# A nanobody against the helical face of a DUF2007 protein

An exposed methionine stands out among the charged and polar side chains on one helix of the target, the DUF2007 domain-containing protein from Brevibacillus fortis. The binder was a nanobody (VHH) of 118 residues. All structures and effects on binding described here came from computation, not experiment.

Target sequence: MGCRWMWIKWVTVHESYGLPRIVQEYRSYLEMKGISVRLLFRQTKKAGHVYTLQVPLAHEEQAKALLRDFQNTLK

Starting nanobody: QVQLVESGGGLVQPGGSLRLSCVDSRSPSSKEFFNWYRQAPGKERELVAALFRRGNTMYADSVKGRFTISRDNAKNTVYLQMRDLKPEDTAVYYCNLWAYKDVDERPWGQGTQVTVSS

This is the structural model for those sequences.
Amino acid sequence: MGCRWMWIKWVTVHESYGLPRIVQEYRSYLEMKGISVRLLFRQTKKAGHVYTLQVPLAHEEQAKALLRDFQNTLK
Amino acid sequence: QVQLVESGGGLVQPGGSLRLSCVDSRSPSSKEFFNWYRQAPGKERELVAALFRRGNTMYADSVKGRFTISRDNAKNTVYLQMRDLKPEDTAVYYCNLWAYKDVDERPWGQGTQVTVSS
Repeated sequence: MGCRWMWIKWVTVHESYGLPRIVQEYRSYLEMKGISVRLLFRQTKKAGHVYTLQVPLAHEEQAKALLRDFQNTLK
Repeated sequence: QVQLVESGGGLVQPGGSLRLSCVDSRSPSSKEFFNWYRQAPGKERELVAALFRRGNTMYADSVKGRFTISRDNAKNTVYLQMRDLKPEDTAVYYCNLWAYKDVDERPWGQGTQVTVSS
């Protein structure tokens, strides 16, 4: 296997607290636009559950722009 | 526990049509986020259609123009209308909505088999 994937950096483009359905909509929106997405979950002492939406660094700005577009359609 | 039941699959010739149904008798809210996924043998499950909470829809490029997701709130049913079916659409189709339990632990139903073969 080529070594290109050995140094792919994942960066956070959105962070949410609790169990927000909107984060799953963001995931689906980005996936439909062809961006690889991972959704990470952690429990914190004070905030409960935190969901972190991540994309490859190479797509960071594209993903942020797409999320802004999606958020604007919700207004 | 959410109970989602898919139906409407079957054997169809290329170019044919099918309408899949997804019934959730326990969640009549019009503000739910619904997805249709499919999984072909030996492949990962893929998202093919989404009905977002505000009513807008999106589709995977492979099915755009051929598939339509819709909802009938009176029947608490979500549909996937599939037209111009192709052999590559052969898969088990699942409907789903986001579950609260865990990020990657969504409850899946049994799905409904769609087979496109001449």

Numbering runs sequentially along each chain and follows no antibody scheme. Every mutation was in the binder, and each mutant was built on and compared with the incumbent, the best design so far.

## CDR1 and CDR2 against the helix

The first mutant combined F33I, R53G and M58I. Binder F33 had packed on target Q24, E25 and S28, and binder M58 on target Y29, M32 and K33. Binder R53 had touched target E25, with a backbone hydrogen bond, but lay near the like-charged target R21. Predicted binding improved, and this mutant became the incumbent. The pose shifted: I33 rested on Q24, I58 on S28 and M32, and G53 had no steady partner. Binder R54 gained a salt bridge to E25 and binder Y37 reached target E31, while binder F52 left target Y29 and F70. Relief of charge repulsion may have helped, though no mutation was tested alone.

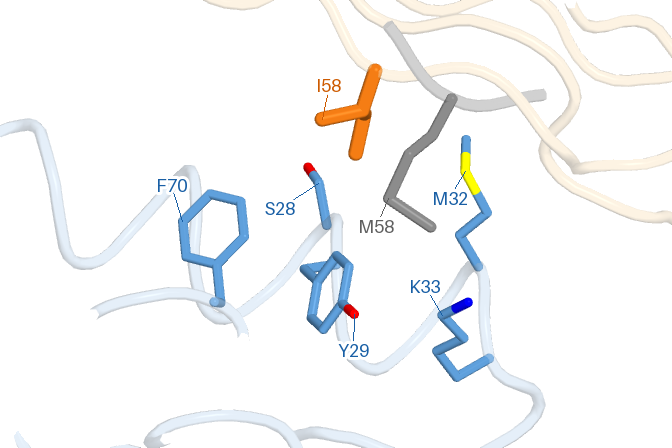
M58I is shown with the old side chain in gray, the new one in orange, and target S28, Y29, M32, K33 and F70 in blue. These views use one predicted model apiece and draw its polar contacts as dashes; the description keeps to bonds found in a majority of the models.

I33N and R54H replaced the isoleucine on target Q24 and the arginine paired with target E25. Here the mutations lowered predicted binding. N33 hydrogen-bonded to the Q24 backbone and to target S28, but H54 offered E25 only a hydrogen bond, and binder Y37 lost its packing on target E31. The new polar contacts perhaps could not repay the lost salt bridge.

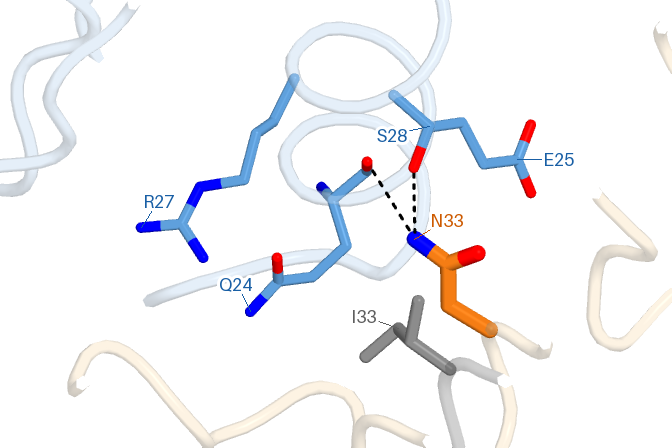
I33N is shown beside target Q24, E25, R27 and S28.

F52L and W98D removed two aromatic rings, one lying on target E25 and S28, the other on target R27. There was reason to expect much weaker binding. The mutant found no reliable pose, so its contacts could not be read. Losing two broad packing surfaces at once was a plausible cause.

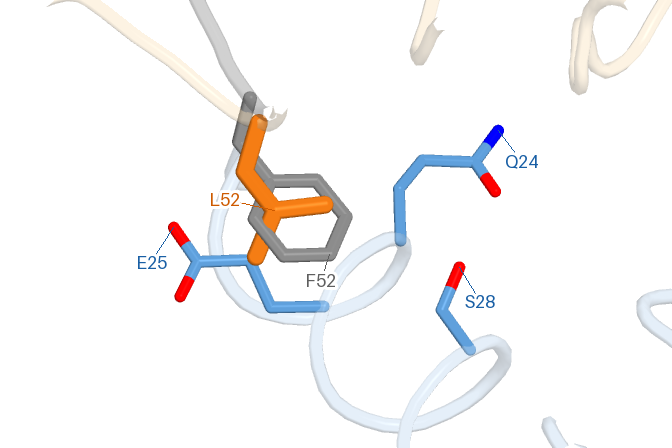
F52L is laid onto the earlier design's pose, near target Q24, E25 and S28.

I58F and D102N changed an isoleucine on target S28 and M32 and an aspartate with a backbone hydrogen bond to target Q24. This mutant was expected to bind far less tightly than the incumbent. Its placement was uncertain. The ring may have crowded the helix, or the lost charge may have unsettled CDR3.

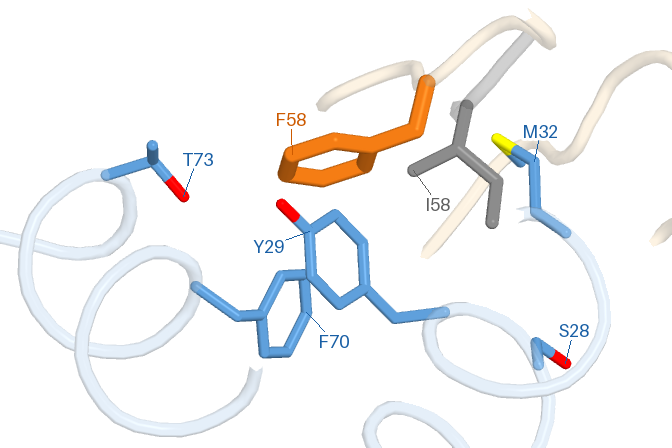
I58F is shown with target S28, Y29, M32, F70 and T73.

## The loops around target R21, Q24 and E25

E32D, R54S and Y100P came together. Binder E32 and R54 had formed salt bridges with target R21 and E25, respectively. Binder Y100 had packed on target L19 and R21 and made a backbone hydrogen bond to target Q24. Relative to the incumbent, computed binding deteriorated sharply, and no dependable complex emerged. Both ion pairs were at risk, and proline, which restricts the backbone and lacks an amide hydrogen, could have distorted CDR3.

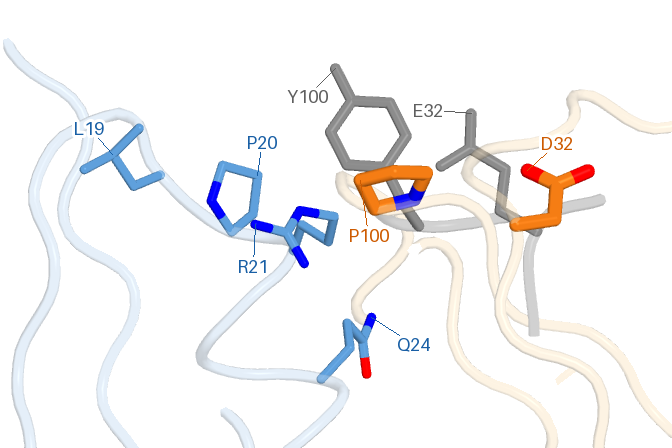
Y100P and E32D are shown with target L19, P20, R21 and Q24.

F52L and W98D, at the rings on target E25, S28 and R27, returned with K101N, at a lysine that only grazed target Q24. The binder bearing all three fell far below the incumbent in the prediction. Again the pose was unresolved, so K101N had not visibly rescued the other two.

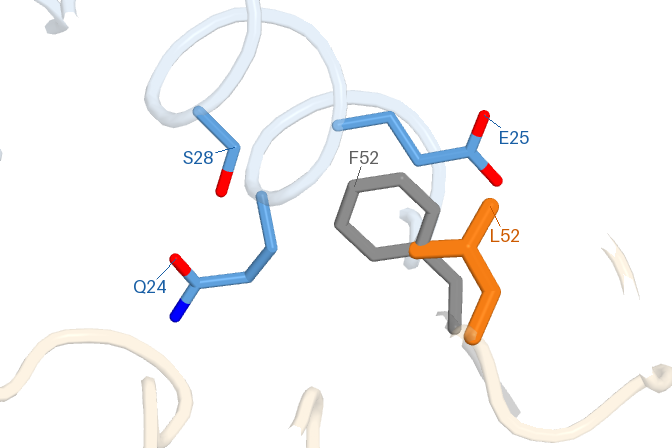
F52L is superimposed on the earlier design's pose beside target Q24, E25 and S28.

N56R, at an asparagine that just brushed target E25, was paired with W98D, at the tryptophan on target R27. Predicted binding suffered greatly, and the nanobody could not be placed with confidence. W98D had now appeared in three such mutants, suggesting that this incumbent relied on the tryptophan, although the mutation was never isolated.

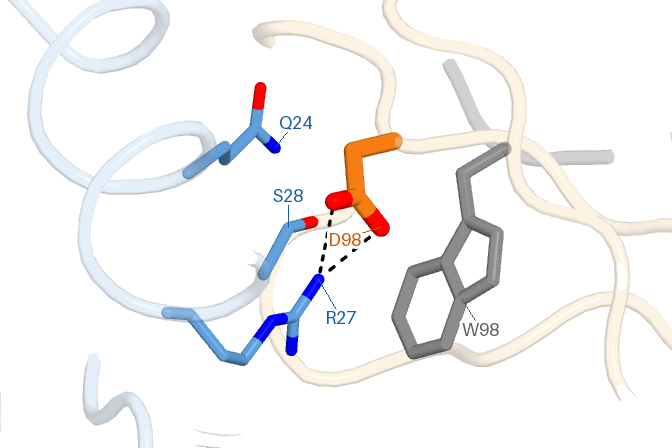
W98D is shown near target Q24, R27 and S28.

F52Q, I58L and Y100I altered the ring on target E25 and S28, the isoleucine on target S28 and M32, and the tyrosine against target L19, R21 and Q24. Here the mutations greatly lowered computed binding. No trustworthy pose was available to say which mattered, since all three packing sites had been reshaped together.

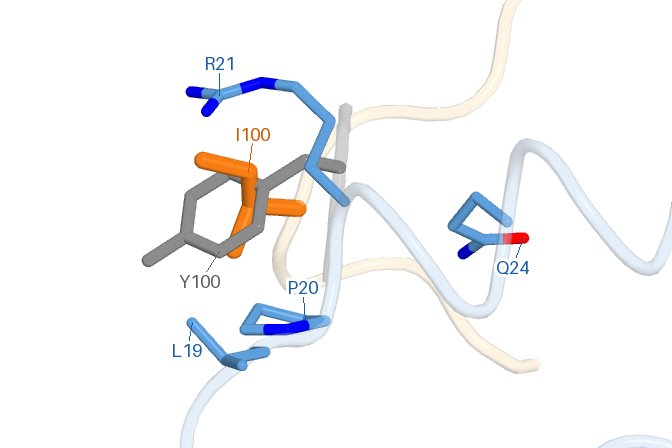
Y100I is shown with target L19, P20, R21 and Q24.

## The surface around target R27, S28 and E31

N35K and A99G changed two marginal residues, which lightly touched target S28 and Q24, respectively. There was reason to expect stronger binding, and this mutant became the incumbent. K35 hydrogen-bonded to S28 and formed a salt bridge with target E31. G99 remained marginal, while binder V103 gained a backbone hydrogen bond to target R27. The long, positive lysine seemed well suited to reaching E31, though glycine may also have let CDR3 settle differently.

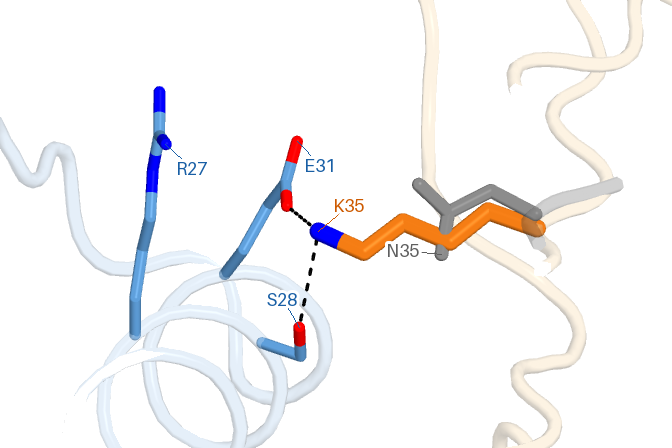
N35K is shown beside target R27, S28 and E31.

W98D was next combined with Y100R. In the new incumbent, binder W98 had no steady target contact, while binder Y100 packed on target P20 and R21 and kept its backbone bond to target Q24. The mutant was expected to bind about as well as the incumbent, and was not kept. D98 formed a salt bridge with target R27, and binder G99 bonded to Q24 through the backbone. However, R100 only skimmed the target, and binder E32 lost its bridge to R21. Gains and losses apparently cancelled, and W98D was tolerable in this setting.

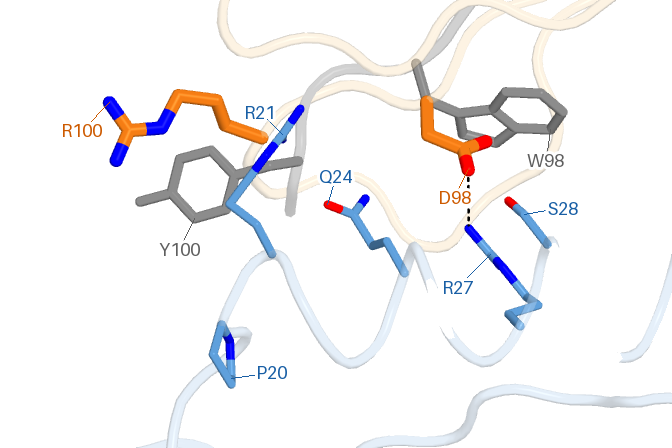
Y100R and W98D are shown with target P20, R21, Q24, R27 and S28.

## The neighbours of target E25, Y29 and M32

I33T and N56G shortened the side chain packed on target Q24 and removed the one now hydrogen-bonded to target E25. Relative to the incumbent, predicted binding fell steeply. Neither new residue held a steady contact. Binder E32 also lost its bridge to target R21, and binder Y100 its bond to Q24, suggesting that the smaller residues loosened the neighbouring loops.

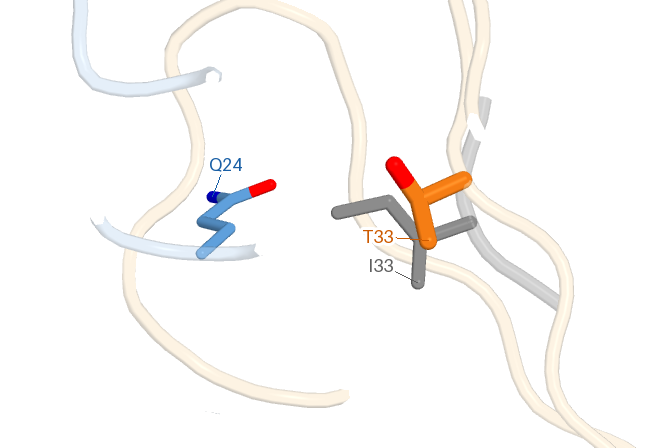
I33T is shown next to target Q24.

F52D and R54L replaced the ring on target E25 and S28 and the arginine bridging to E25. The binder bearing them badly underperformed the incumbent in the computation, with no credible pose. Putting a negative charge near E25 while removing a positive partner was probably unfavorable.

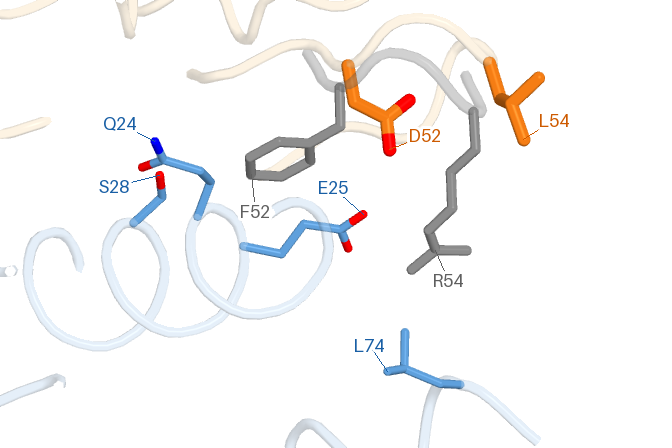
F52D and R54L are laid onto the earlier design's pose, with target Q24, E25, S28 and L74.

F52N and R54K changed the same two partners of target E25. Predicted binding suffered heavily, and the pose was again undetermined. Keeping a positive charge at binder position 54 was not enough. The missing ring, the loss of arginine's reach and shape, or both may have been responsible.

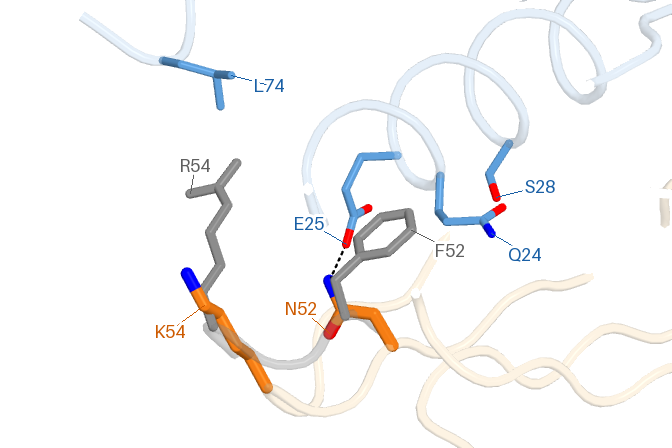
F52N and R54K are shown with target Q24, E25, S28 and L74.

E32D and I58V each removed a methylene group, from the glutamate paired with target R21 and from the isoleucine on target S28, Y29 and M32. Here the mutations lowered modelled binding. D32 had no steady contact, and V58 left S28 but touched Y29, M32 and target F70. Shorter reach may have made the pairing with R21 less dependable.

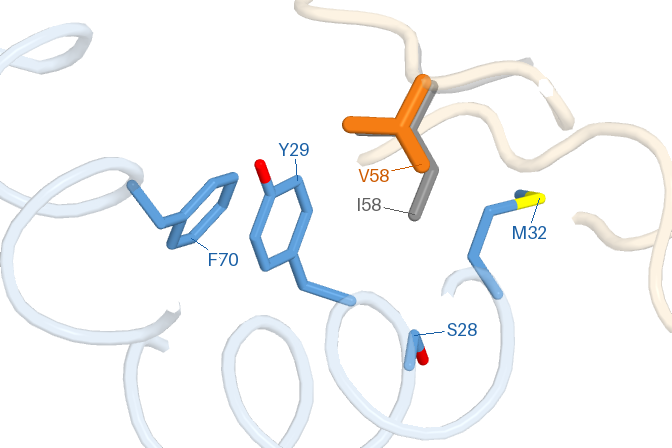
I58V is shown with target S28, Y29, M32 and F70.

R54Y accompanied I58V, changing the salt-bridge partner of target E25 along with the isoleucine on target S28, Y29 and M32. There was reason to expect far weaker binding, and no convincing arrangement was found. Because I58V had kept a pose in the preceding mutant, suspicion fell mainly on losing the arginine.

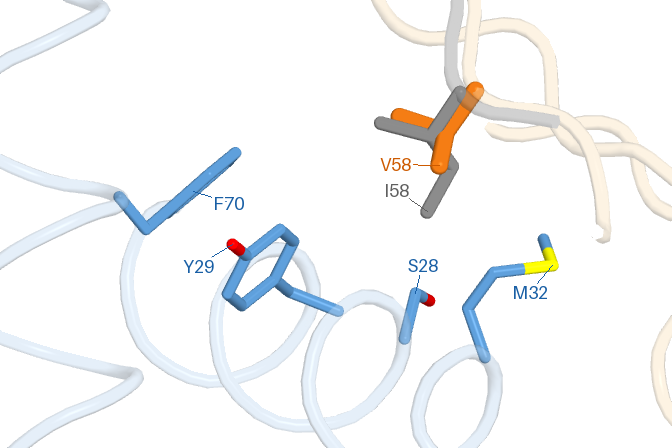
I58V is drawn against target S28, Y29, M32 and F70.

## CDR2 and CDR3 across the site

F52L and Y100V put aliphatic side chains in place of the rings on target E25 and S28 and on target P20 and R21. This mutant was expected to bind less tightly than the incumbent. V100 retained the tyrosine's contacts, including the backbone bond to target Q24. L52 touched E25 and target F70, but both it and binder L47 lost S28, and binder R54 lay near the like-charged R21. Poorer coverage of the helix was a likely contributor.

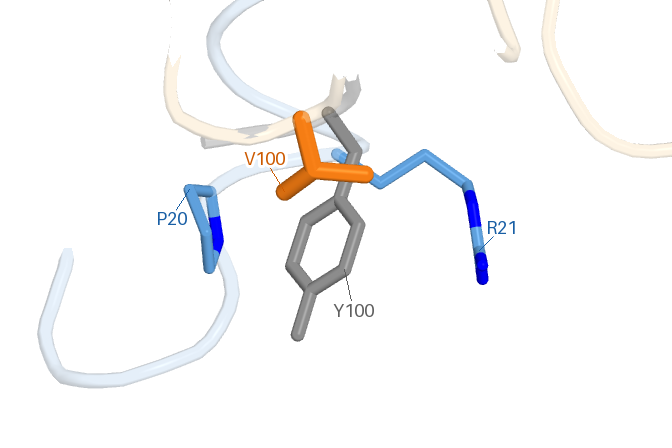
Y100V is shown beside target P20 and R21.

I58Q, Y59F and V103F came next. Binder I58 had packed on target S28, Y29 and M32, and binder Y59 had scarcely reached M32. Binder V103 had packed on target L39 and Y51, with a backbone bond to target R27. Computed binding stayed about the same, and the incumbent remained. Q58 kept the packing and hydrogen-bonded to the backbone of target E25 and Y29, while F59 stayed peripheral. F103 spread onto target Q24 and F41 but lost the bond to R27. The cost of burying a polar amide or losing that bond may have offset the added contacts.

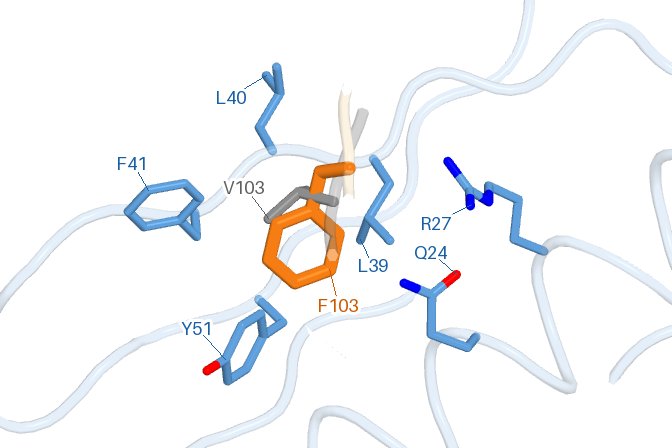
V103F is shown with target Q24, R27, L39, L40, F41 and Y51.

E32D and F52L shortened the partner of target R21 and replaced the ring on target E25 and S28. The binder bearing them underperformed the incumbent in the prediction. This time D32 kept the salt bridge, so aspartate could reach R21. L52 touched only E25, binder L47 again left S28, and binder V103 lost its bond to target R27. The repeated loss at S28 pointed toward the leucine.

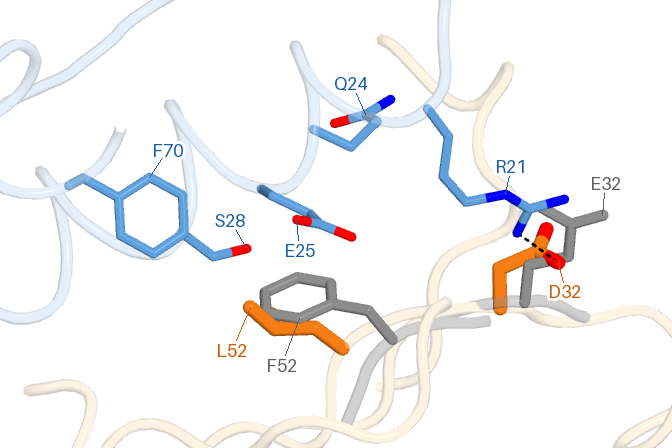
F52L and E32D are shown with target R21, Q24, E25, S28 and F70.

N56R and Y100R replaced the asparagine hydrogen-bonded to target E25 and the tyrosine against target P20, R21 and Q24. Predicted binding improved, and this mutant became the incumbent. R56 formed a salt bridge with E25 and packed on it and on target L74, while binder R54 now packed on R21. R100 kept the backbone bond to Q24 and hydrogen-bonded to the backbone of target L19, despite packing against the like-charged R21. Y100R had given no net gain alongside W98D, which hinted that R56 mattered here without proving it.

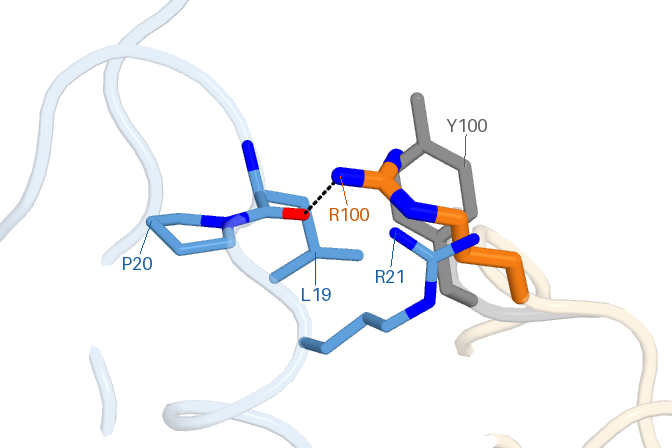
Y100R is shown beside target L19, P20 and R21.

## The whole interface

That last mutant was the best overall, carrying F33I, N35K, R53G, N56R, M58I, A99G and Y100R. It was predicted to bind far better than the start, with moderate confidence in its interface.

Final nanobody: QVQLVESGGGLVQPGGSLRLSCVDSRSPSSKEIFKWYRQAPGKERELVAALFGRGRTIYADSVKGRFTISRDNAKNTVYLQMRDLKPEDTAVYYCNLWGRKDVDERPWGQGTQVTVSS

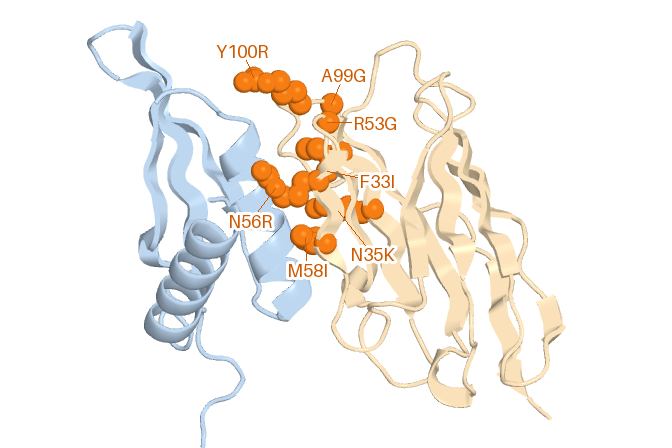
The final complex is shown with the target in pale blue, the binder in pale orange, and side chains that differ from the start as orange spheres.

The predictions favored long, charged side chains matched to the helix: binder E32 for target R21, binder K35 for target E31, and an arginine for target E25, finally R56. Framework D61 added a salt bridge to target K33.

Between these charges, they favored packing by binder I33 on target Q24, the ring of binder F52 on target E25 and S28, and binder L47 and I58 around target M32. Glutamine was also tolerated at 58 in one combination. CDR3 contributed backbone hydrogen bonds from binder positions 100, 102 and 103 to target Q24 and R27, with R100 reaching target L19 and V103 resting on target L39.

The changes to avoid were replacing binder F52 or R54, shortening binder E32, and putting small polar residues at binder position 33. Every mutant with such a change was predicted to bind less well, though each also carried other mutations.